Mutations of a nanobody against a membrane protein from Sulfurifustis variabilis

A lone aspartate lay among the arginines, threonines and leucines on the strands of the binding site, with loops alongside. The target was a membrane protein from Sulfurifustis variabilis, possibly just one domain of it, and the binder was a nanobody. All structures and binding effects described here were computed, not measured.

Target sequence: MRAAFLAVLAALAAGGCAHTTTPDASALPETERRLAAAREEAAAREARELLALERELTPLERAWGIKLLGIRLTAGGYALDFRYKVLDPRKAAPLVQRRFSPVPYVIVERTGAKLGVPFTEKAGSLRSSVTTAEQIRRGRNYTALFANPGKHARAGDRVTVAFGGFRAERLIVQ

Starting nanobody sequence: DVQLQESGGGLVQAGGSLRLSCAASGSTLSDYMVGWWRQAPGKEREFVARIVNGRLTDLADSVKGRFTISIDSAENTLALQMNRLKPEDTAVYYCFAFLDDEYWGQGTQVTVSS

Here is the predicted structure of the unmutated complex.
């Protein structure tokens, strides 16, 4: 069965001072306690999931502080969406930060085609705007987008994704 | 053929809020990289915010913590919630979608007075 991923982040609204019209000023502390308990359990569950992922990392993933999530066709087949989860922001920074990475690319192994980040006339390169490692969050998924003009890469193709010294080889396009 | 139409711009005092909307026809926004760019007088268009495949968001440093981007898949619209606006946010805001090519709306003016 397909797993539904429920990432629920509820914004807490702080209760104001109430005067005489209150329904239930006393219920606010109990509601707040229930929300806090739910958040604590969700955080504990996430921590267990991240530890489990960290135990199963390949050498490449461990060296770069990420878990690879794959590469897939998007935009009607005109783009590739390479995804990964950050486990160690400092190690992963070169993959995410615009300023510190060489321009990334994808090689389609079947044809030798080299696919770059989409470039637009008015917006320029469609690369990440992240500029500091402090912007990067452990447990969060990140993406890098690659142009696929002419639909060179197809589902089932084997590709290599490169970000300077990072190379993820033999990925299968989904 | 993809068409994008922005709305929600206007004049607001510093510290205020606006919500921009972009209606799309001719394609489903959640399949694209979509976002907002802005252009102040005499400057080039600059990145504000984007969503990739309806899930991953990226925001310019200058707007983080103040702006939120979202897609309503049922209405096929892209939204930009802009809070704590500053005079330097004054610009024409453009809706953008990338598929086989770049697609732009006509823009909506946002003016933030001191």
């Amino acid at each position: 069965m397909r797993a539904a991923f429920l990432a629920v982040l509820a914004a807490l609204a702080a209760g104001g001072c109430a005067h005489t019209t209150t329904p239930d000023a006393s219920a606010l502390p109990e509601t707040e306690r229930r929300l806090a308990a739910a958040r604590e359990e969700a955080a504990a569950r996430e921590a267990r999931e991240l530890l489990a992922l960290e135990r199963e990392l390949t050498p490449l993933e461990r060296a770069w502080g990420i878990k690879l999530l794959g590469i897939r066709l998007t935009a009607g087949g005109y783009a590739l969406d390479f995804r990964y989860k950050v486990l160690d922001p400092r190690k992963a920074a070169p993959l995410v930060q615009r300023r510190f990475s060489p321009v990334p690319y994808v090689i389609v192994e079947r044809t030798g085609a080299k696919l770059g980040v989409p470039f637009t006339e008015k917006a320029g390169s469609l690369r990440s705007s992240v500029t500091t490692a402090e912007q990067i969050r452990r447990g969060r998924n990140y993406t890098a987008l690659f142009a696929n003009p002419g639909k060179h890469a197809r589902a089932g193709d084997r590709v290599t994704v490169a970000f300077g010294g990072f190379r993820a080889e033999r990925l299968i396009v989904q | 053929d993809v068409q994008l139409q922005e709305s929600g711009g206007g004049l607001v005092q510093a510290g205020g809020s606006l919500r921009l909307s972009c209606a799309a026809s001719g394609s489903t926004l959640s399949d694209y990289m979509v976002g907002w760019w802005r252009q102040a007088p005499g400057k080039e268009r600059e990145f504000v915010a984007r969503i990739v495949n309806g899930r991953l968001t990226d925001l310019a440093d200058s707007v983080k913590g103040r702006f939120t981007i979202s897609i309503d898949s049922a209405e096929n619209t892209l939204a930009l919630q802009m809070n704590r606006l500053k005079p330097e946010d004054t610009a024409v805001y453009y809706c953008f979608a990338f598929l086989d090519d770049e697609y732009w709306g006509q823009g909506t003016q946002v003016t933030v007075s001191s």

Numbering is sequential along each chain, without an antibody numbering scheme. Each design was made from, and compared with, the best one so far, called the reference.

At the start, the binder's CDR1 met the target's T74 and A75 through D31, and L126 and L145 through M33. CDR2 reached the target's T74, D81, R127, S129, N141 and T143. CDR3 lay against the target's A75, Y78 and the loop from P118 to L126, which framework residues also touched.

With R50->K in CDR2, the complex was predicted to form about as readily, and the reference stayed. The arginine had hydrogen-bonded to the backbone of the target's R127. Lysine kept the positive charge, which may have sufficed, but the design had no reliable pose, leaving that explanation uncertain.

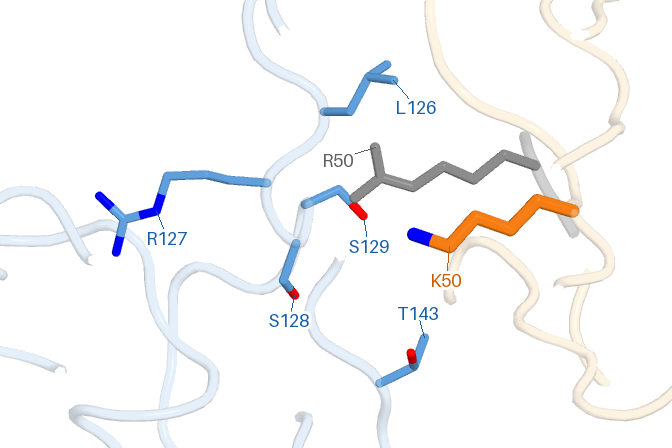
R50->K near target residues L126 to S129 and T143, with the old side chain gray, the new one orange and the target's residues blue. In every panel, a dashed line is a polar contact in that particular model; the discussion ignores those that don't recur across predictions.

Against the reference, D31->R in CDR1 was predicted to be better, and it was carried forward. The aspartate had made backbone hydrogen bonds with the target's T74 and A75, whereas the arginine paired backbone to backbone with G76. Its side chain found no partner, so the gain may have come from a resettled loop or from removing the negative charge.

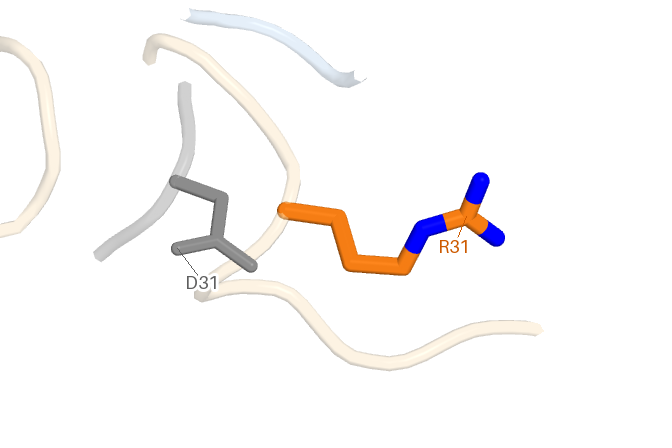
D31->R, with no target residue close enough to be drawn.

As a variant of the new reference, V52->L in CDR2 was an equally effective binder in the prediction and was not kept. Valine had rested on the target's D81. Leucine lay against T143 instead, while the binder's M33 lost touch with the target's L145. The larger side chain apparently just exchanged contacts.

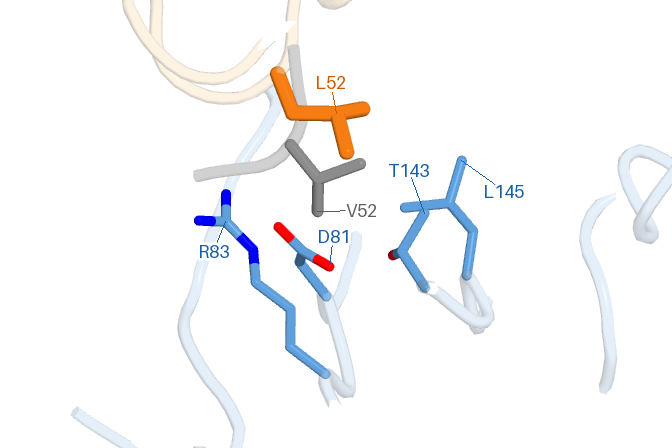
V52->L with target residues D81, R83, T143 and L145.

With F96->K in CDR3, the complex was predicted to form far less readily. Phenylalanine had packed against the target's T120 and L126, and the lysine design could not be placed with confidence. A charged, flexible chain was probably a poor substitute for a ring on this largely nonpolar patch.

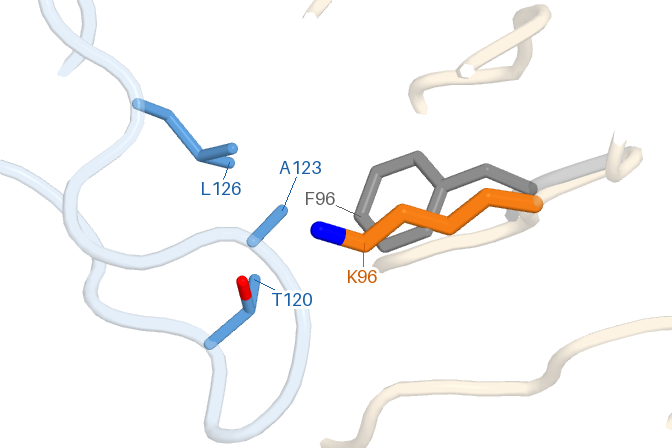
F96->K laid onto the earlier pose, with target residues T120, A123 and L126.

R55->Q in CDR2 came out equivalent to the reference in the calculation and was set aside. Neither residue held a lasting contact with the target, which was consistent with the charge here mattering little.

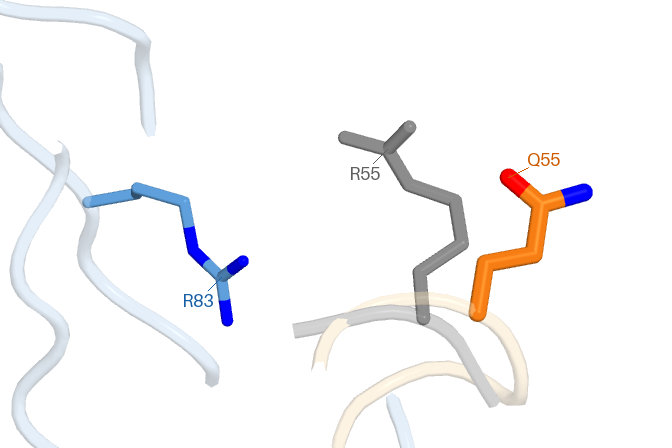
R55->Q with target residue R83.

D58->H in CDR2 gave a far weaker predicted binder. The aspartate had hydrogen-bonded to the target's S129 in the starting design but had no persistent partner in the reference, and the histidine design lacked a dependable pose. The contacts did not explain so large a loss.

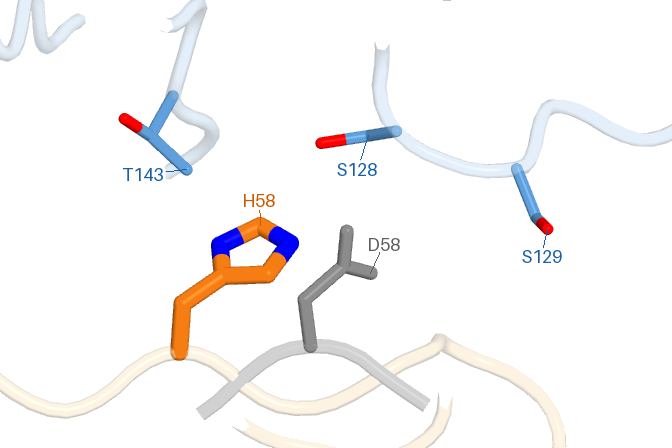
D58->H with target residues S128, S129 and T143.

With L59->T in CDR2, the complex was expected to form as readily as before, and the reference was unchanged. Neither leucine nor the smaller, more polar threonine engaged the target consistently.

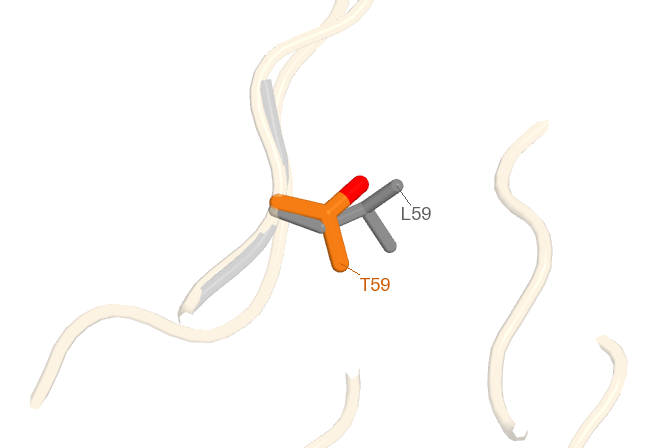
L59->T with the old binder laid onto the new pose and no target residue close enough to be drawn.

Compared with the reference, M33->F in CDR1 was predicted to be worse. Both side chains packed against the target's L145, so the contacts alone did not account for the decline. Flexible methionine may have fitted the space more comfortably than a rigid ring.

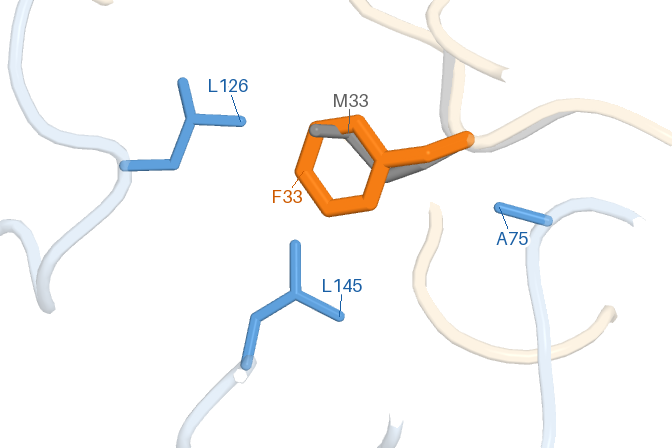
M33->F with target residues A75, L126 and L145.

L99->R in CDR3 made a stronger predicted binder and became the reference. Leucine had touched the target's A75 and Y78, and arginine kept both while also reaching G76. No salt bridge appeared, so the benefit plausibly came from a longer side chain lying along the loop and the tyrosine.

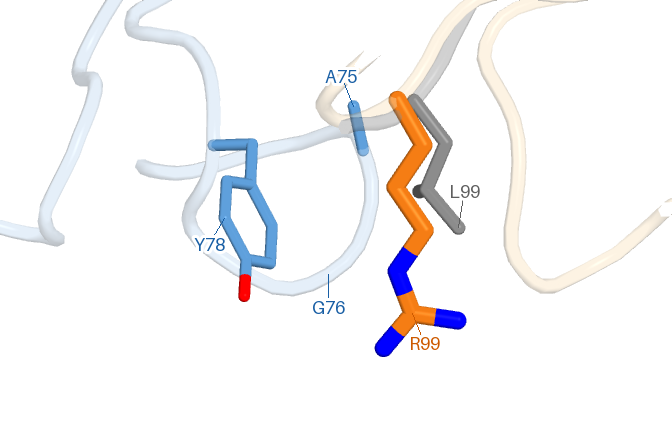
L99->R with target residues A75, G76 and Y78.

With L56->I in CDR2, the modelled complex formed about as readily, and the mutation was not retained. Both isomers rested against the target's R83, suggesting that the branching was unimportant. The binder's R50 gained a hydrogen bond to the target's T143, without evident benefit.

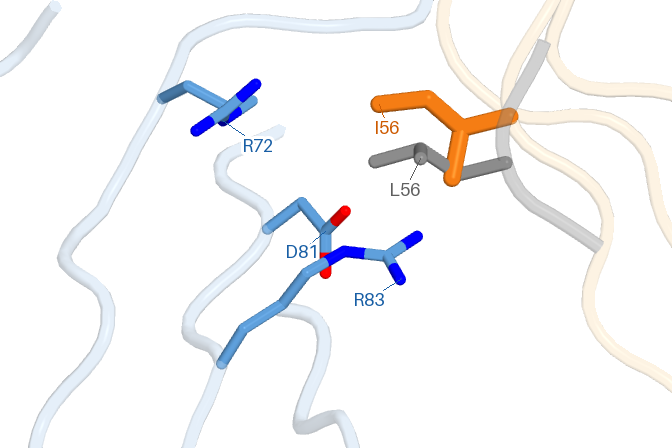
L56->I with target residues R72, D81 and R83.

R50->L in CDR2 was computed to be far worse than the reference. By this stage the arginine only grazed the target's L126 and L145, and the leucine design yielded no trustworthy pose. Since lysine had been tolerated, a long, positively charged side chain seemed to matter, although these faint contacts did not show why.

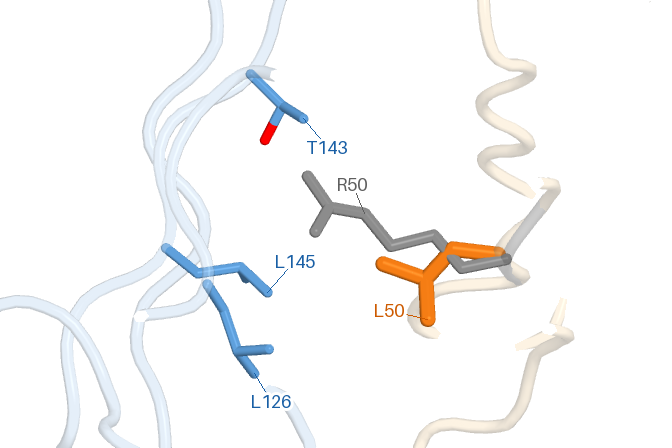
R50->L laid onto the earlier pose, with target residues L126, T143 and L145.

L56->G in CDR2 was predicted to bind as well as the reference, which remained in place. Glycine gave up the packing against the target's R83, and the binder's R50 again gained a hydrogen bond to the target's T143. Either that packing contributed little or the new bond made up for it.

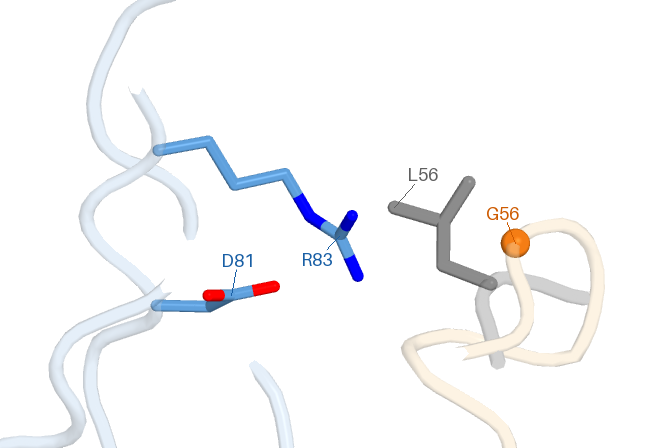
L56->G with target residues D81 and R83.

With E102->G in CDR3, the complex was predicted to form far less readily. Glutamate had lain against the target's T120 and E121 and hydrogen-bonded to the backbone of E121. The glycine design had no well-defined pose. Removing the side chain probably cost an anchor on this loop and may also have loosened CDR3.

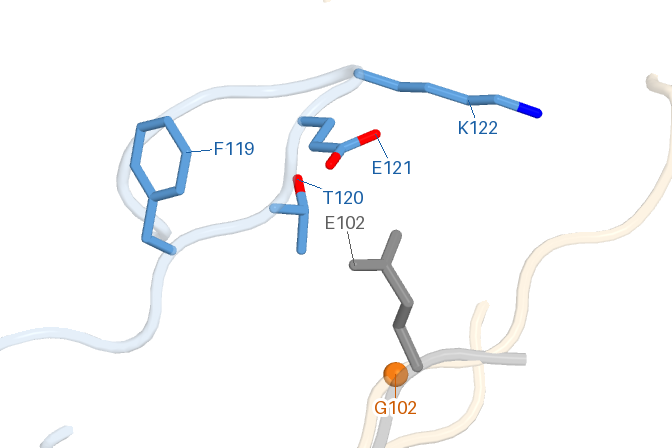
E102->G with target residues F119, T120, E121 and K122.

Relative to the reference, D58->G in CDR2 was far worse in the prediction. The aspartate still had no stable target contact, and the variant could not be positioned reliably. With both histidine and glycine unfavorable, excess bulk was not a sufficient explanation. The carboxylate may have supported the binder's own loop or complemented the site's positive charge.

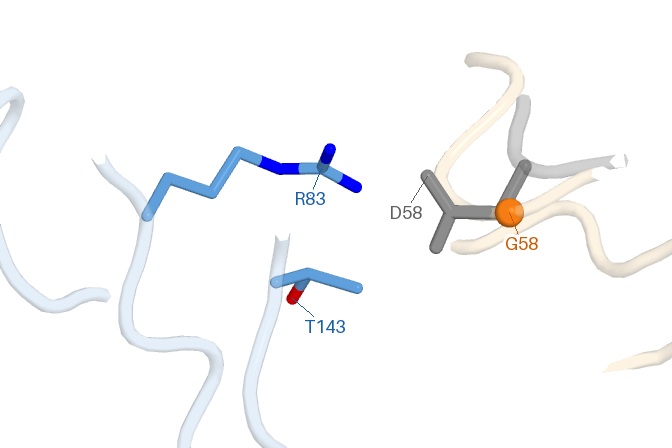
D58->G laid onto the earlier pose, with target residues R83 and T143.

R31->A in CDR1 gave an equally effective predicted binder and was not adopted. The arginine now only brushed the target's A75 and G76, while alanine formed a backbone-to-backbone hydrogen bond with G76. That bond evidently needed no long side chain.

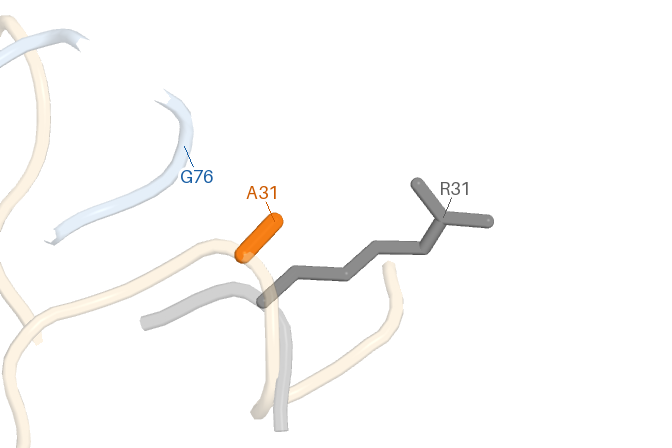
R31->A with target residue G76.

With R31->N in CDR1, the complex was expected to form about as readily, and arginine was retained. Asparagine likewise only skimmed the target's A75 and G76. Because all three residues performed alike, the earlier gain at this position probably reflected the loss of aspartate more than any property of arginine.

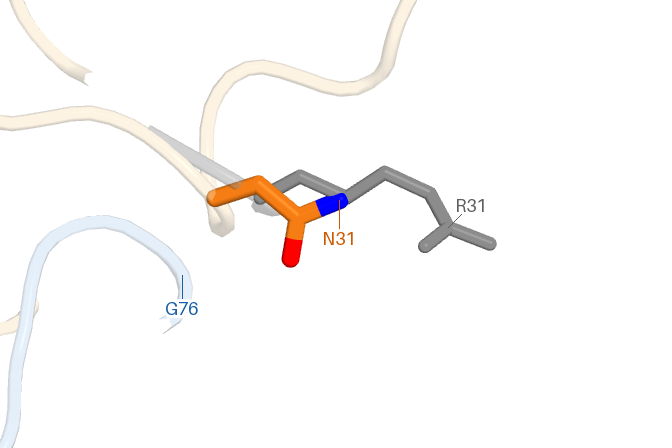
R31->N with target residue G76.

Against the reference, V52->D in CDR2 was predicted to be better, and it was kept. Valine had sat against the target's D81. In a shifted pose, aspartate packed against the target's T74 and hydrogen-bonded to both T74 and the backbone of A75. The binder's R50 gained a salt bridge with the target's D81, though it also neared the like-charged R83. The binder's M33 picked up the target's A75 as R99 lost it. A short hydrogen-bond acceptor appeared to suit this polar spot better than valine or leucine, although its own bonds could not be separated from the wider rearrangement.

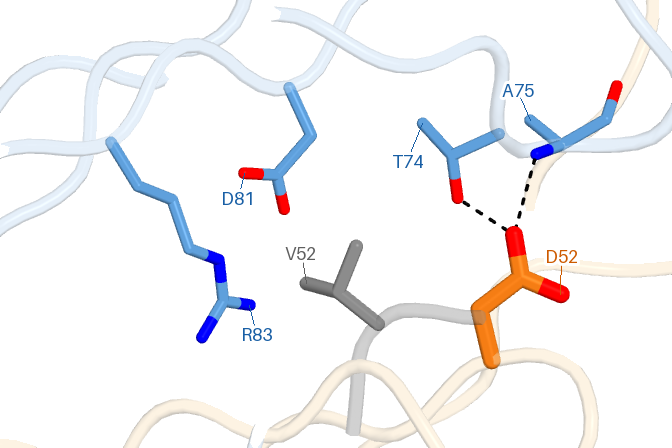
V52->D with target residues T74, A75, D81 and R83.

The best design overall carried D31->R/V52->D/L99->R. It was predicted to bind far better than the starting nanobody, with moderate confidence in the modelled interface.

Final nanobody sequence: DVQLQESGGGLVQAGGSLRLSCAASGSTLSRYMVGWWRQAPGKEREFVARIDNGRLTDLADSVKGRFTISIDSAENTLALQMNRLKPEDTAVYYCFAFRDDEYWGQGTQVTVSS

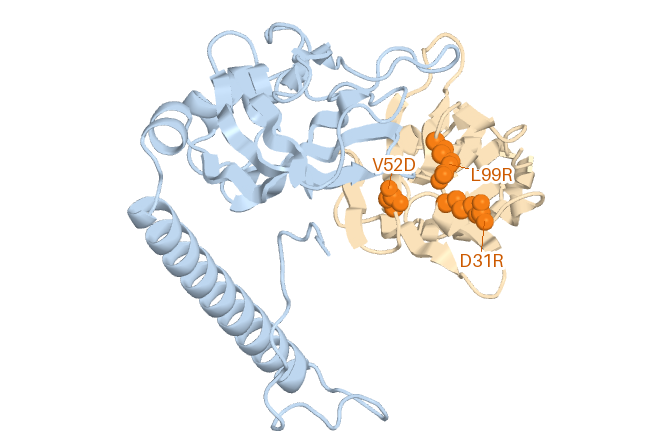
The whole final complex, with the target pale blue, the binder pale orange and the side chains that differ from the start as orange spheres.

On the target's strands, the predictions favored polar partners in CDR2: aspartate at binder position 52 for the target's T74 and A75, and a long basic residue at 50, where arginine finally paired with the target's D81. They also favored aspartate at 58, for reasons the contacts left unclear. On the target's loops, they favored phenylalanine at binder position 96 against T120, glutamate at 102 for the backbone of E121 and K122, and arginine at 99 against Y78. Methionine was preferred at 33, between the target's A75 and L145. The binder's W37, F98 and W104 also packed on the loop from P118 to L126, and its D61 formed a salt bridge with the target's R140, but these positions were never varied.

Binder positions 55, 56 and 59 tolerated the substitutions tried, and 31 accepted arginine, alanine or asparagine. The predictions argued against aspartate at 31 and phenylalanine at 33, and most strongly against leucine at 50, histidine or glycine at 58, lysine at 96 and glycine at 102.